# Designing a minibinder for a Xanthomonas Arc family DNA-binding protein

The site on this target, an Arc family DNA-binding protein from Xanthomonas, mixes greasy and charged chemistry. Its helices display leucines and aromatic rings among glutamates, arginines and an aspartate, so a binder has to cover nonpolar surface while leaving nearby charges either paired or in water. All structures and binding outcomes described here come from computation, not from measurement.

Target sequence: MTIDPQFKLRLPSDLKARLEVIAAREKKSLTAVIVQRLEESFPSLLAEMIATREAELRAIAGDLAVTRKRIADIEDVLAAGGLSGPARRELGEELESMRELLKLREFLESYCQKQLDDLVHWLSGDKAAKA

Starting minibinder, 94 residues: SLMYIKQQTISLLIKSWRFIMRGIDRGKVNKKKAFKVLYKLADILKKVVNEDKSLGELKEVVEETRSLVDEVLDPGSEPYKELDKQAKDIRKLM

Modelled complex:
């Protein structure tokens, strides 16, 4: 069962009159005009979800860059030699940890991108339906 | 709508992952436990993305995600509090 909820709303008289002029001009109910104006005042829900995924992807990309740089730095130190046995083992353990984080961050990036692509595709269909 | 709740659940999963990884980076969490939880969250994310989940199944995902976060993050920390609030907000949609 899909019934829109109802509630009472008090409007200033001059605002109501302006909405009634618009409703008459566009041949719409007062309710339809109000709903349309409220929807237009918010970013669409879909656009908001897309913006969120884009922001998440930018953050993940930054994390990846830092992780890749740290891995390269550790590899350079290890290749240069001259470390004690304990120091070499400690950096080797950190390198293993960073490589594991890299794989996890790449996984997260791929799934976040997949979700963004799906949302963008859905938005294209939604714009076409409204046009 | 079910799609909106799904997307909010995915956001919770992504943020949970990012906050746990931040905990690893900053030395604020047990590394072994954190990686174990991250792999479990990866499996959950794959299922939410690839399968048609019911509302009840999404509710289970939110509760499981919260339980996994509890294993790693300190309840008094700001990252934990932020995730807890987000999970509660999603539950209200259900």
């Amino acid at each position: 069962m899909t019934i829109d909820p109802q509630f009472k709303l008090r409007l200033p008289s001059d605002l109501k009159a302006r909405l009634e002029v618009i409703a008459a001009r566009e041949k719409k109910s007062l309710t339809a005009v109000i709903v349309q104006r409220l929807e237009e005042s918010f970013p669409s829900l879909l656009a908001e979800m897309i913006a969120t995924r884009e922001a998440e992807l930018r953050a993940i990309a930054g994390d990846l860059a830092v992780t890749r740089k740290r891995i390269a730095d550790i590899e350079d130190v290890l290749a240069a030699g001259g470390l004690s046995g304990p120091a070499r083992r400690e950096l080797g353990e950190e390198l293993e940890s960073m490589r594991e984080l890299l794989k996890l961050r790449e996984f997260l990036e791929s799934y976040c991108q997949k979700q963004l692509d799906d949302l963008v595709h859905w938005l294209s269909g939604d714009k076409a339906a409204k046009a | 709508s079910l799609m909106y709740i799904k997307q909010q659940t995915i956001s919770l999963l992504i943020k949970s992952w990012r906050f746990i990884m931040r905990g690893i980076d900053r030395g604020k969490v047990n590394k072994k436990k954190a990686f174990k939880v991250l792999y479990k969250l990866a499996d959950i994310l794959k299922k939410v993305v690839n399968e048609d989940k019911s509302l009840g199944e999404l509710k289970e995902v939110v509760e499981e995600t919260r339980s996994l976060v509890d294993e790693v993050l300190d309840p008094g920390s700001e990252p934990y509090k932020e995730l807890d609030k987000q999970a509660k907000d999603i539950r209200k949609l259900m």

The binder meets the site with helices 1 and 2. Helix 1 runs from target L45 and M49, past R53 and E56, to L101 and R105. Helix 2 follows the target from E100 to Q115. Each design below is made from, and compared with, the best one so far, called the parent.

Design 1. S11E with F35R gives a large predicted loss. On helix 1, binder S11 gives up its hydrogen bond to target R53, and the glutamate sits near the like charge of target E56. On helix 2, binder F35 had covered target E100, L101 and L104, whereas arginine makes a salt bridge to E100 and a hydrogen bond to S97. Repulsion and lost nonpolar packing are both plausible causes, and the starting design remains the parent.

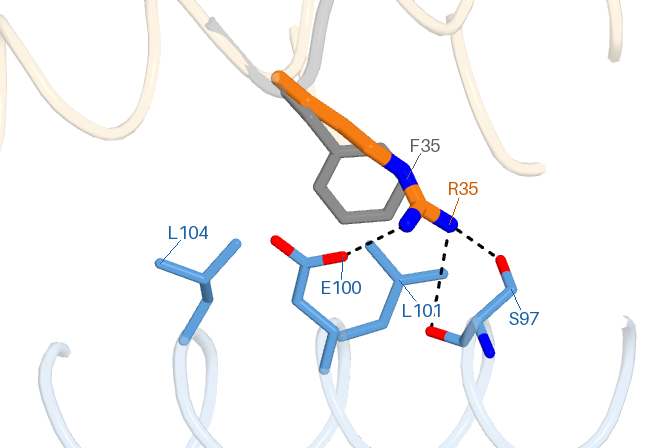
F35R beside target S97, E100, L101 and L104, with the old side chain gray, the new one orange and target residues blue. Dashes in these pictures mark polar contacts in a single prediction; the text goes by what most predictions agree on, which may be fewer bonds.

Design 2. K36E leaves predicted binding about the same. Neither lysine nor glutamate at this helix 2 position holds a lasting contact with the target, which probably explains why reversing the charge matters so little. The change is not kept.

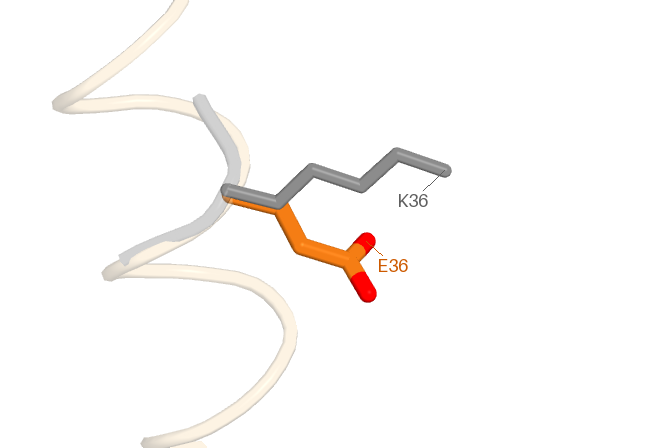
K36E, with no target residue near enough to be drawn.

Design 3. Y4V and S11Y together bring a predicted loss and are dropped. Near the start of helix 1, valine still touches target L45 but no longer reaches M49. Binder Y11 lies against target T52 and E56 in place of the serine's hydrogen bond to R53. Binder Q7 also loses its backbone hydrogen bond with target R53, and binder I14 leaves target E56, suggesting that helix 1 sits less snugly.

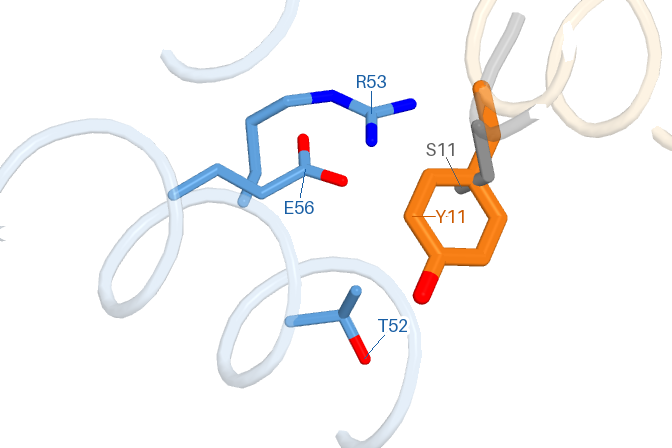
S11Y with target T52, R53 and E56.

Design 4. M3F, L45Y and E82I produce a predicted gain. Binder position 3 moves from target W122 to L119. On helix 2, the leucine had contacted only target Y111, while tyrosine adds packing on L108 and a hydrogen bond to the backbone of C112. Binder position 82, on helix 4, has no stable contact before or after. The new rings may more than repay the packing that binder Q7, I10 and I14 lose on target L119, Q115 and C112, though no change is tested alone. This design becomes the parent.

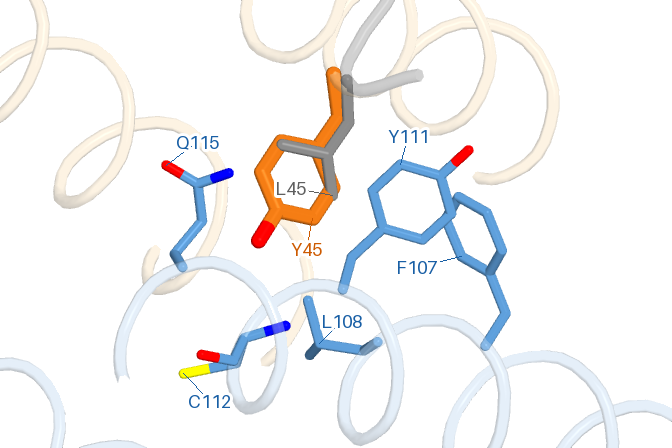
Binder L45Y among target F107, L108, Y111, C112 and Q115.

Design 5. F35N alone causes a large predicted loss. The phenylalanine rests on target E100, L101 and L104, but the small, polar asparagine only grazes S97 and L101. Binder Y39 also stops packing on target E100. The likely lesson is that this leucine patch needs a broad nonpolar cover, and the parent keeps F35.

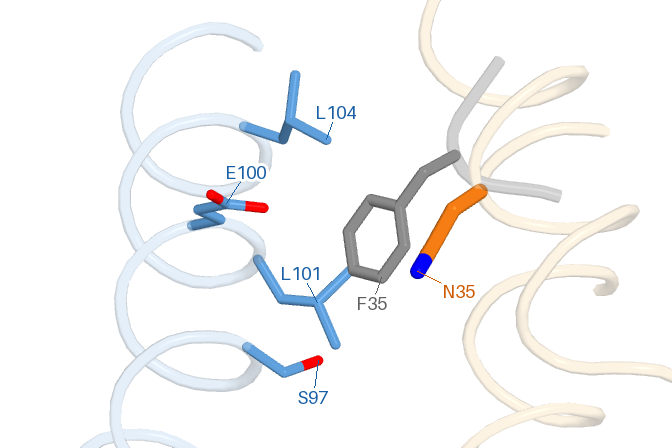
F35N facing target S97, E100, L101 and L104.

Design 6. With R22W, the prediction is essentially unchanged. In the parent, this helix 1 arginine only brushes target R105, while tryptophan packs against target D63 and hydrogen bonds to it. The added contacts bring no evident benefit, for reasons they do not reveal, and binder R22 stays.

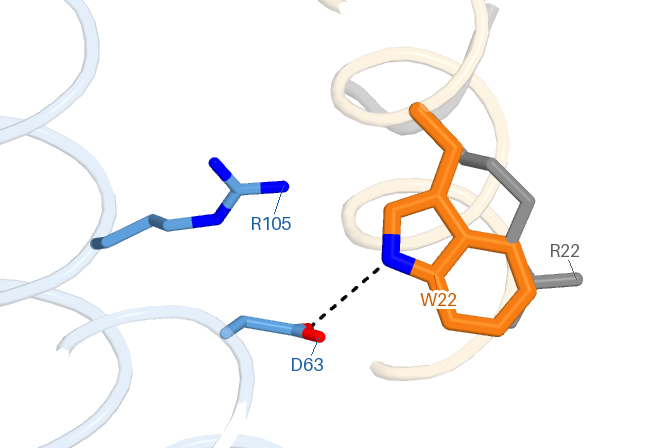
R22W near target D63 and R105.

Design 7. A large predicted loss follows from D25R and L38N. In the parent, binder D25 on helix 1 forms a salt bridge with target R105, and binder L38 on helix 2 sits against target L104. The new design cannot be placed reliably on the target, so its contacts are unknown. Facing one arginine with another and making a nonpolar contact polar could each be responsible. Both changes are discarded.

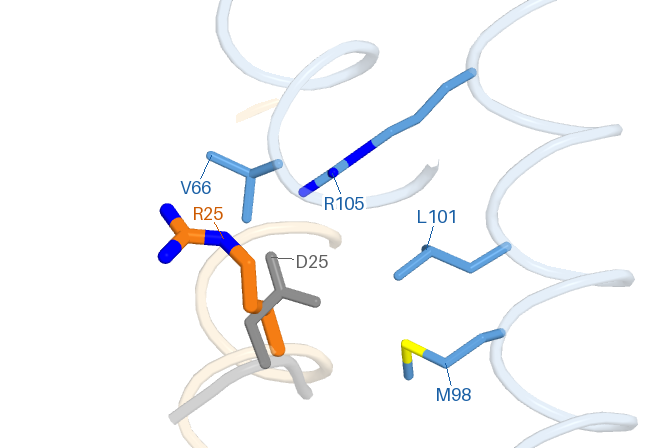
D25R with target V66, M98, L101 and R105.

Design 8. Pairing F35W with Y39N results in a predicted loss. Tryptophan retains the phenylalanine's contacts with target E100, L101 and L104. One turn along helix 2, asparagine loses the tyrosine's hydrogen bond to target E100 and its packing on E100 and L104, and binder A42 comes away from target F107. This points toward Y39N, although the bulkier ring at 35 may contribute. The parent stands.

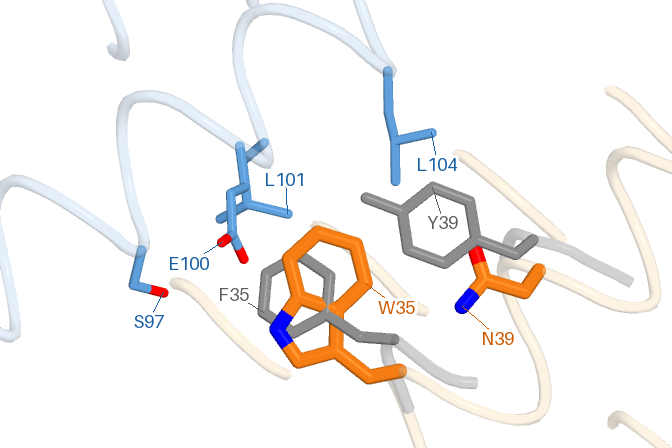
F35W and Y39N beside target S97, E100, L101 and L104.

Design 9. Q7M, S11T and K46R amount to a predicted loss. Binder M7 keeps the packing on target M49 and the backbone hydrogen bond with R53, but lacks the glutamine's side-chain bond to that arginine. Binder S11 bonds to target R53 and E56 in this parent, and threonine only to R53. On helix 2, binder R46 holds target Y111 but lets go of F107, while on helix 1 binder R18 leaves target A59. Several small deficits may add up, and none of the changes is kept.

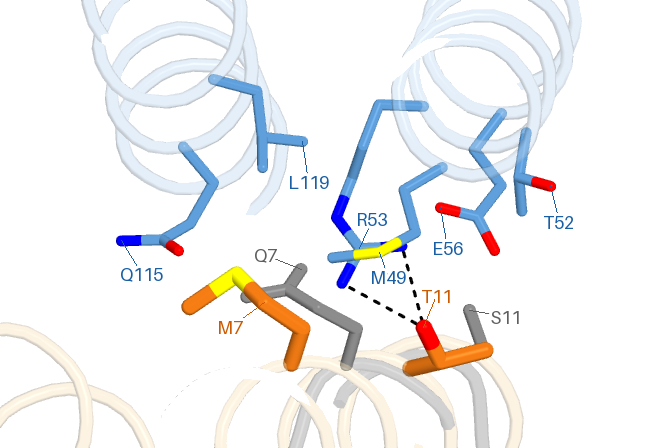
Q7M and S11T with target M49, T52, R53, E56, Q115 and L119.

Design 10. The combination of F3I, F35Y and A42I shows a predicted loss and is set aside. Binder position 3 trades target L119 for W122. Binder Y35 and I42 keep their predecessors' partners, the target patch around L101 and target F107 respectively. Their neighbours suffer, however: binder W17 and L38 lose target L104, and binder Y39 no longer packs on target E100. Extra bulk on helix 2 may be propping the surfaces apart.

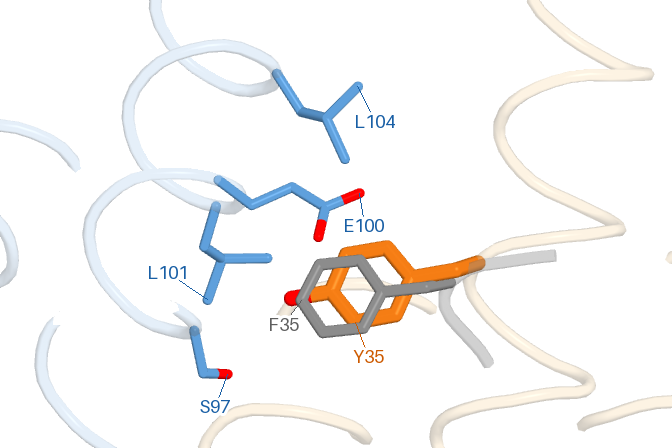
F35Y against target S97, E100, L101 and L104.

Design 11. Y4L, S11R and R18Y lead to a large predicted loss. Each new helix 1 side chain only skims the target. They replace packing on target L45 and M49 from position 4, hydrogen bonds to target R53 and E56 from position 11, and contact with target A59 plus a salt bridge to D63 from position 18. Binder Q7 and I10 also lose contacts with target R53, as does binder Y45 with target L108. The damage is too widespread to assign to one change, and the parent is retained.

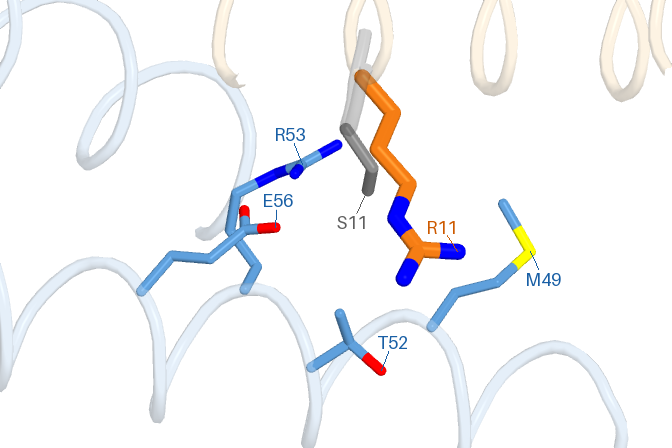
S11R near target M49, T52, R53 and E56.

Design 12. For F3N, I14L and R18Q, the outcome is a predicted loss. Binder N3 meets target W122 instead of L119, and binder L14 keeps target E56 and L108 while adding R53. Binder Q18 makes only glancing contact with target A59, I60 and D63, and binder R22 takes over the salt bridge to D63. Weaker nonpolar packing at positions 3 and 18 is a possible cause, as is the altered shape at 14. Nothing is carried forward.

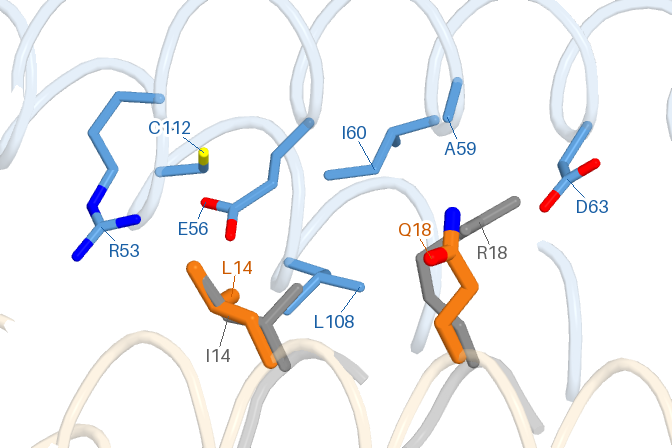
I14L and R18Q with target R53, E56, A59, I60, D63, L108 and C112.

Design 13. R18I on its own yields a predicted gain. The arginine had touched target A59 and paired with D63, whereas isoleucine packs against target I60 and binder R22 picks up the salt bridge. Target R53 gains contact with binder I14 but loses binder I10 and the hydrogen bond from S11. Since R22 also steps in during design 12, the advantage here plausibly comes from adding a nonpolar contact while the charge stays paired. This design is the new parent.

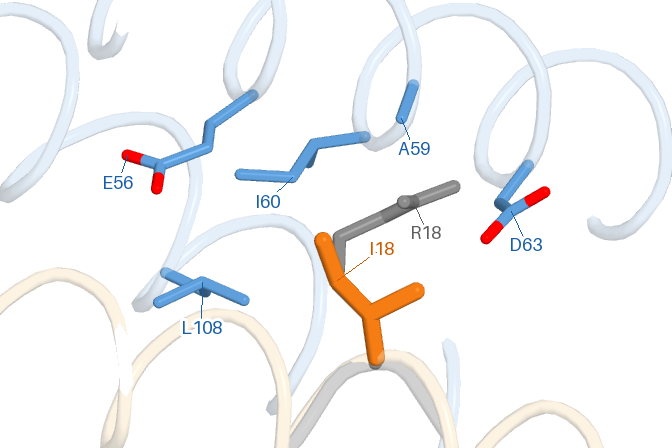
R18I, with the old binder laid onto the new pose, beside target E56, A59, I60, D63 and L108.

Design 14. K31I, Y45H and N50A make no clear difference to predicted binding. All lie on helix 2. Binder position 31 just grazes target S97 with either side chain, and alanine at 50 gives up only a faint contact with target Y111. Histidine at 45 holds target Y111 but loses the tyrosine's reach to F107 and L108, so a smaller ring appears tolerable in this combination. The parent is unchanged.

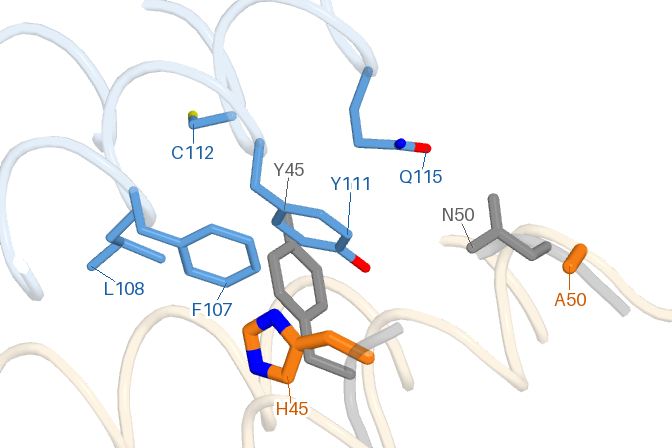
Y45H and N50A with target F107, L108, Y111, C112 and Q115.

Design 15. I14R, R22L and Y45L incur a large predicted loss and are rejected. No dependable model of the complex emerges, so only the parent's contacts offer clues. Binder I14 sits among target R53, E56 and L108, where a long, charged arginine may fit poorly. Leucine at 22 cannot form the salt bridge to target D63, and leucine at 45 removes the ring that spans target F107, L108 and Y111.

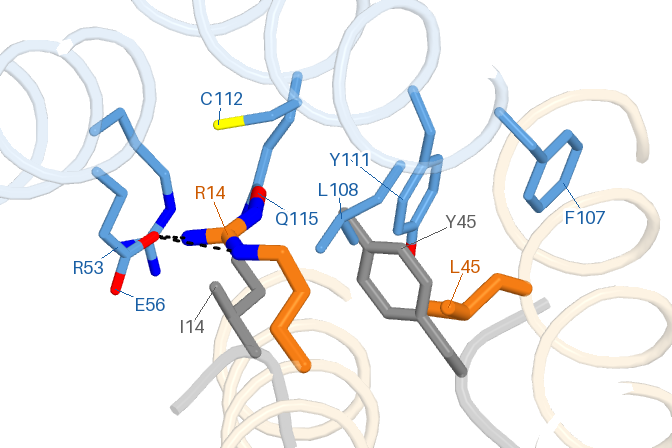
I14R and Y45L with target R53, E56, F107, L108, Y111, C112 and Q115.

Design 16. Y4K is predicted to be roughly neutral. The tyrosine's hydrogen bond to target E48 and packing on M49 give way to lysine lying against target L45, and binder F3 likewise shifts from target M49 to L45. This end of helix 1 seems able to settle in more than one way. The parent keeps Y4.

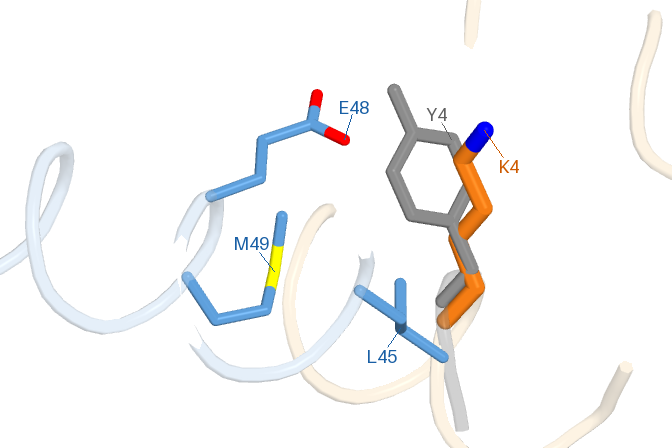
Y4K beside target L45, E48 and M49.

Design 17. Q7N and W17L deliver a predicted gain, and both are kept. Asparagine preserves the packing on target M49 and the backbone hydrogen bond with R53, though not the glutamine's side-chain bond. Midway along helix 1, leucine retains target L108 but gives up the tryptophan's contacts with L104 and F107. Binder Y4 gains packing on target E48. The contacts, mostly reduced, do not explain the result, and neither change can be credited alone.

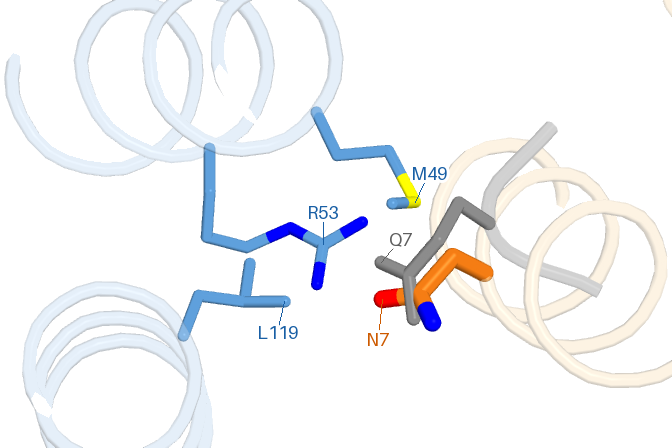
Q7N with target M49, R53 and L119.

Design 17 is the best overall. It carries M3F, Q7N, W17L, R18I, L45Y and E82I, has a confidently modelled interface, and represents a large predicted gain over the start.

Final sequence: SLFYIKNQTISLLIKSLIFIMRGIDRGKVNKKKAFKVLYKLADIYKKVVNEDKSLGELKEVVEETRSLVDEVLDPGSEPYKILDKQAKDIRKLM

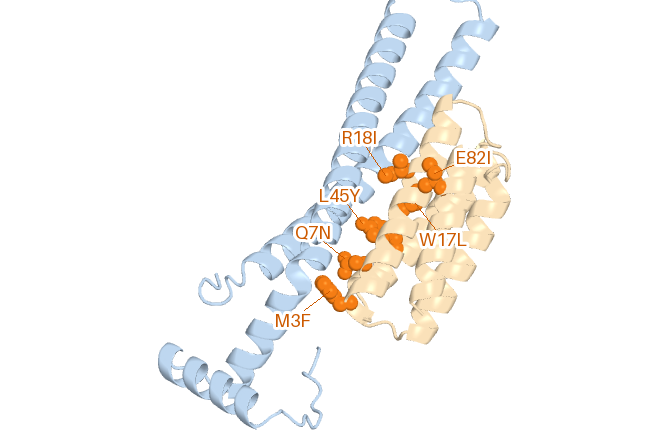
The whole final complex, with the target pale blue, the binder pale orange and side chains that differ from the start as orange spheres.

The predictions favor a binder that covers the target's nonpolar strip from L101 to Y111. The clearest case is phenylalanine at binder position 35, over target L101 and L104, with binder M21, L38 and Y39 alongside. The best design extends this cover with aliphatic side chains at binder 14 and 17 and a ring at 45, and places another ring at 3 against target M49 and L119. At binder 18, isoleucine against target I60 is preferred to arginine.

Around that core, the favored design pairs the target's charges: binder D25 with target R105, binder R22 with target D63, and the hydroxyls of binder S11 and Y39 with target E56 and E100. Binder 36 tolerates a charge reversal, and binder 4 accepts lysine.

The predictions argue most directly against a small polar residue at binder 35. From combined changes, and so less certainly, they also disfavor anything larger than serine at 11, arginine at 14 or 25, asparagine at 38 or 39, and added bulk at 35 and 42 together. Overall, they favor side chains that fit the nonpolar surface without displacing their neighbours, even where a larger one would touch more of the target.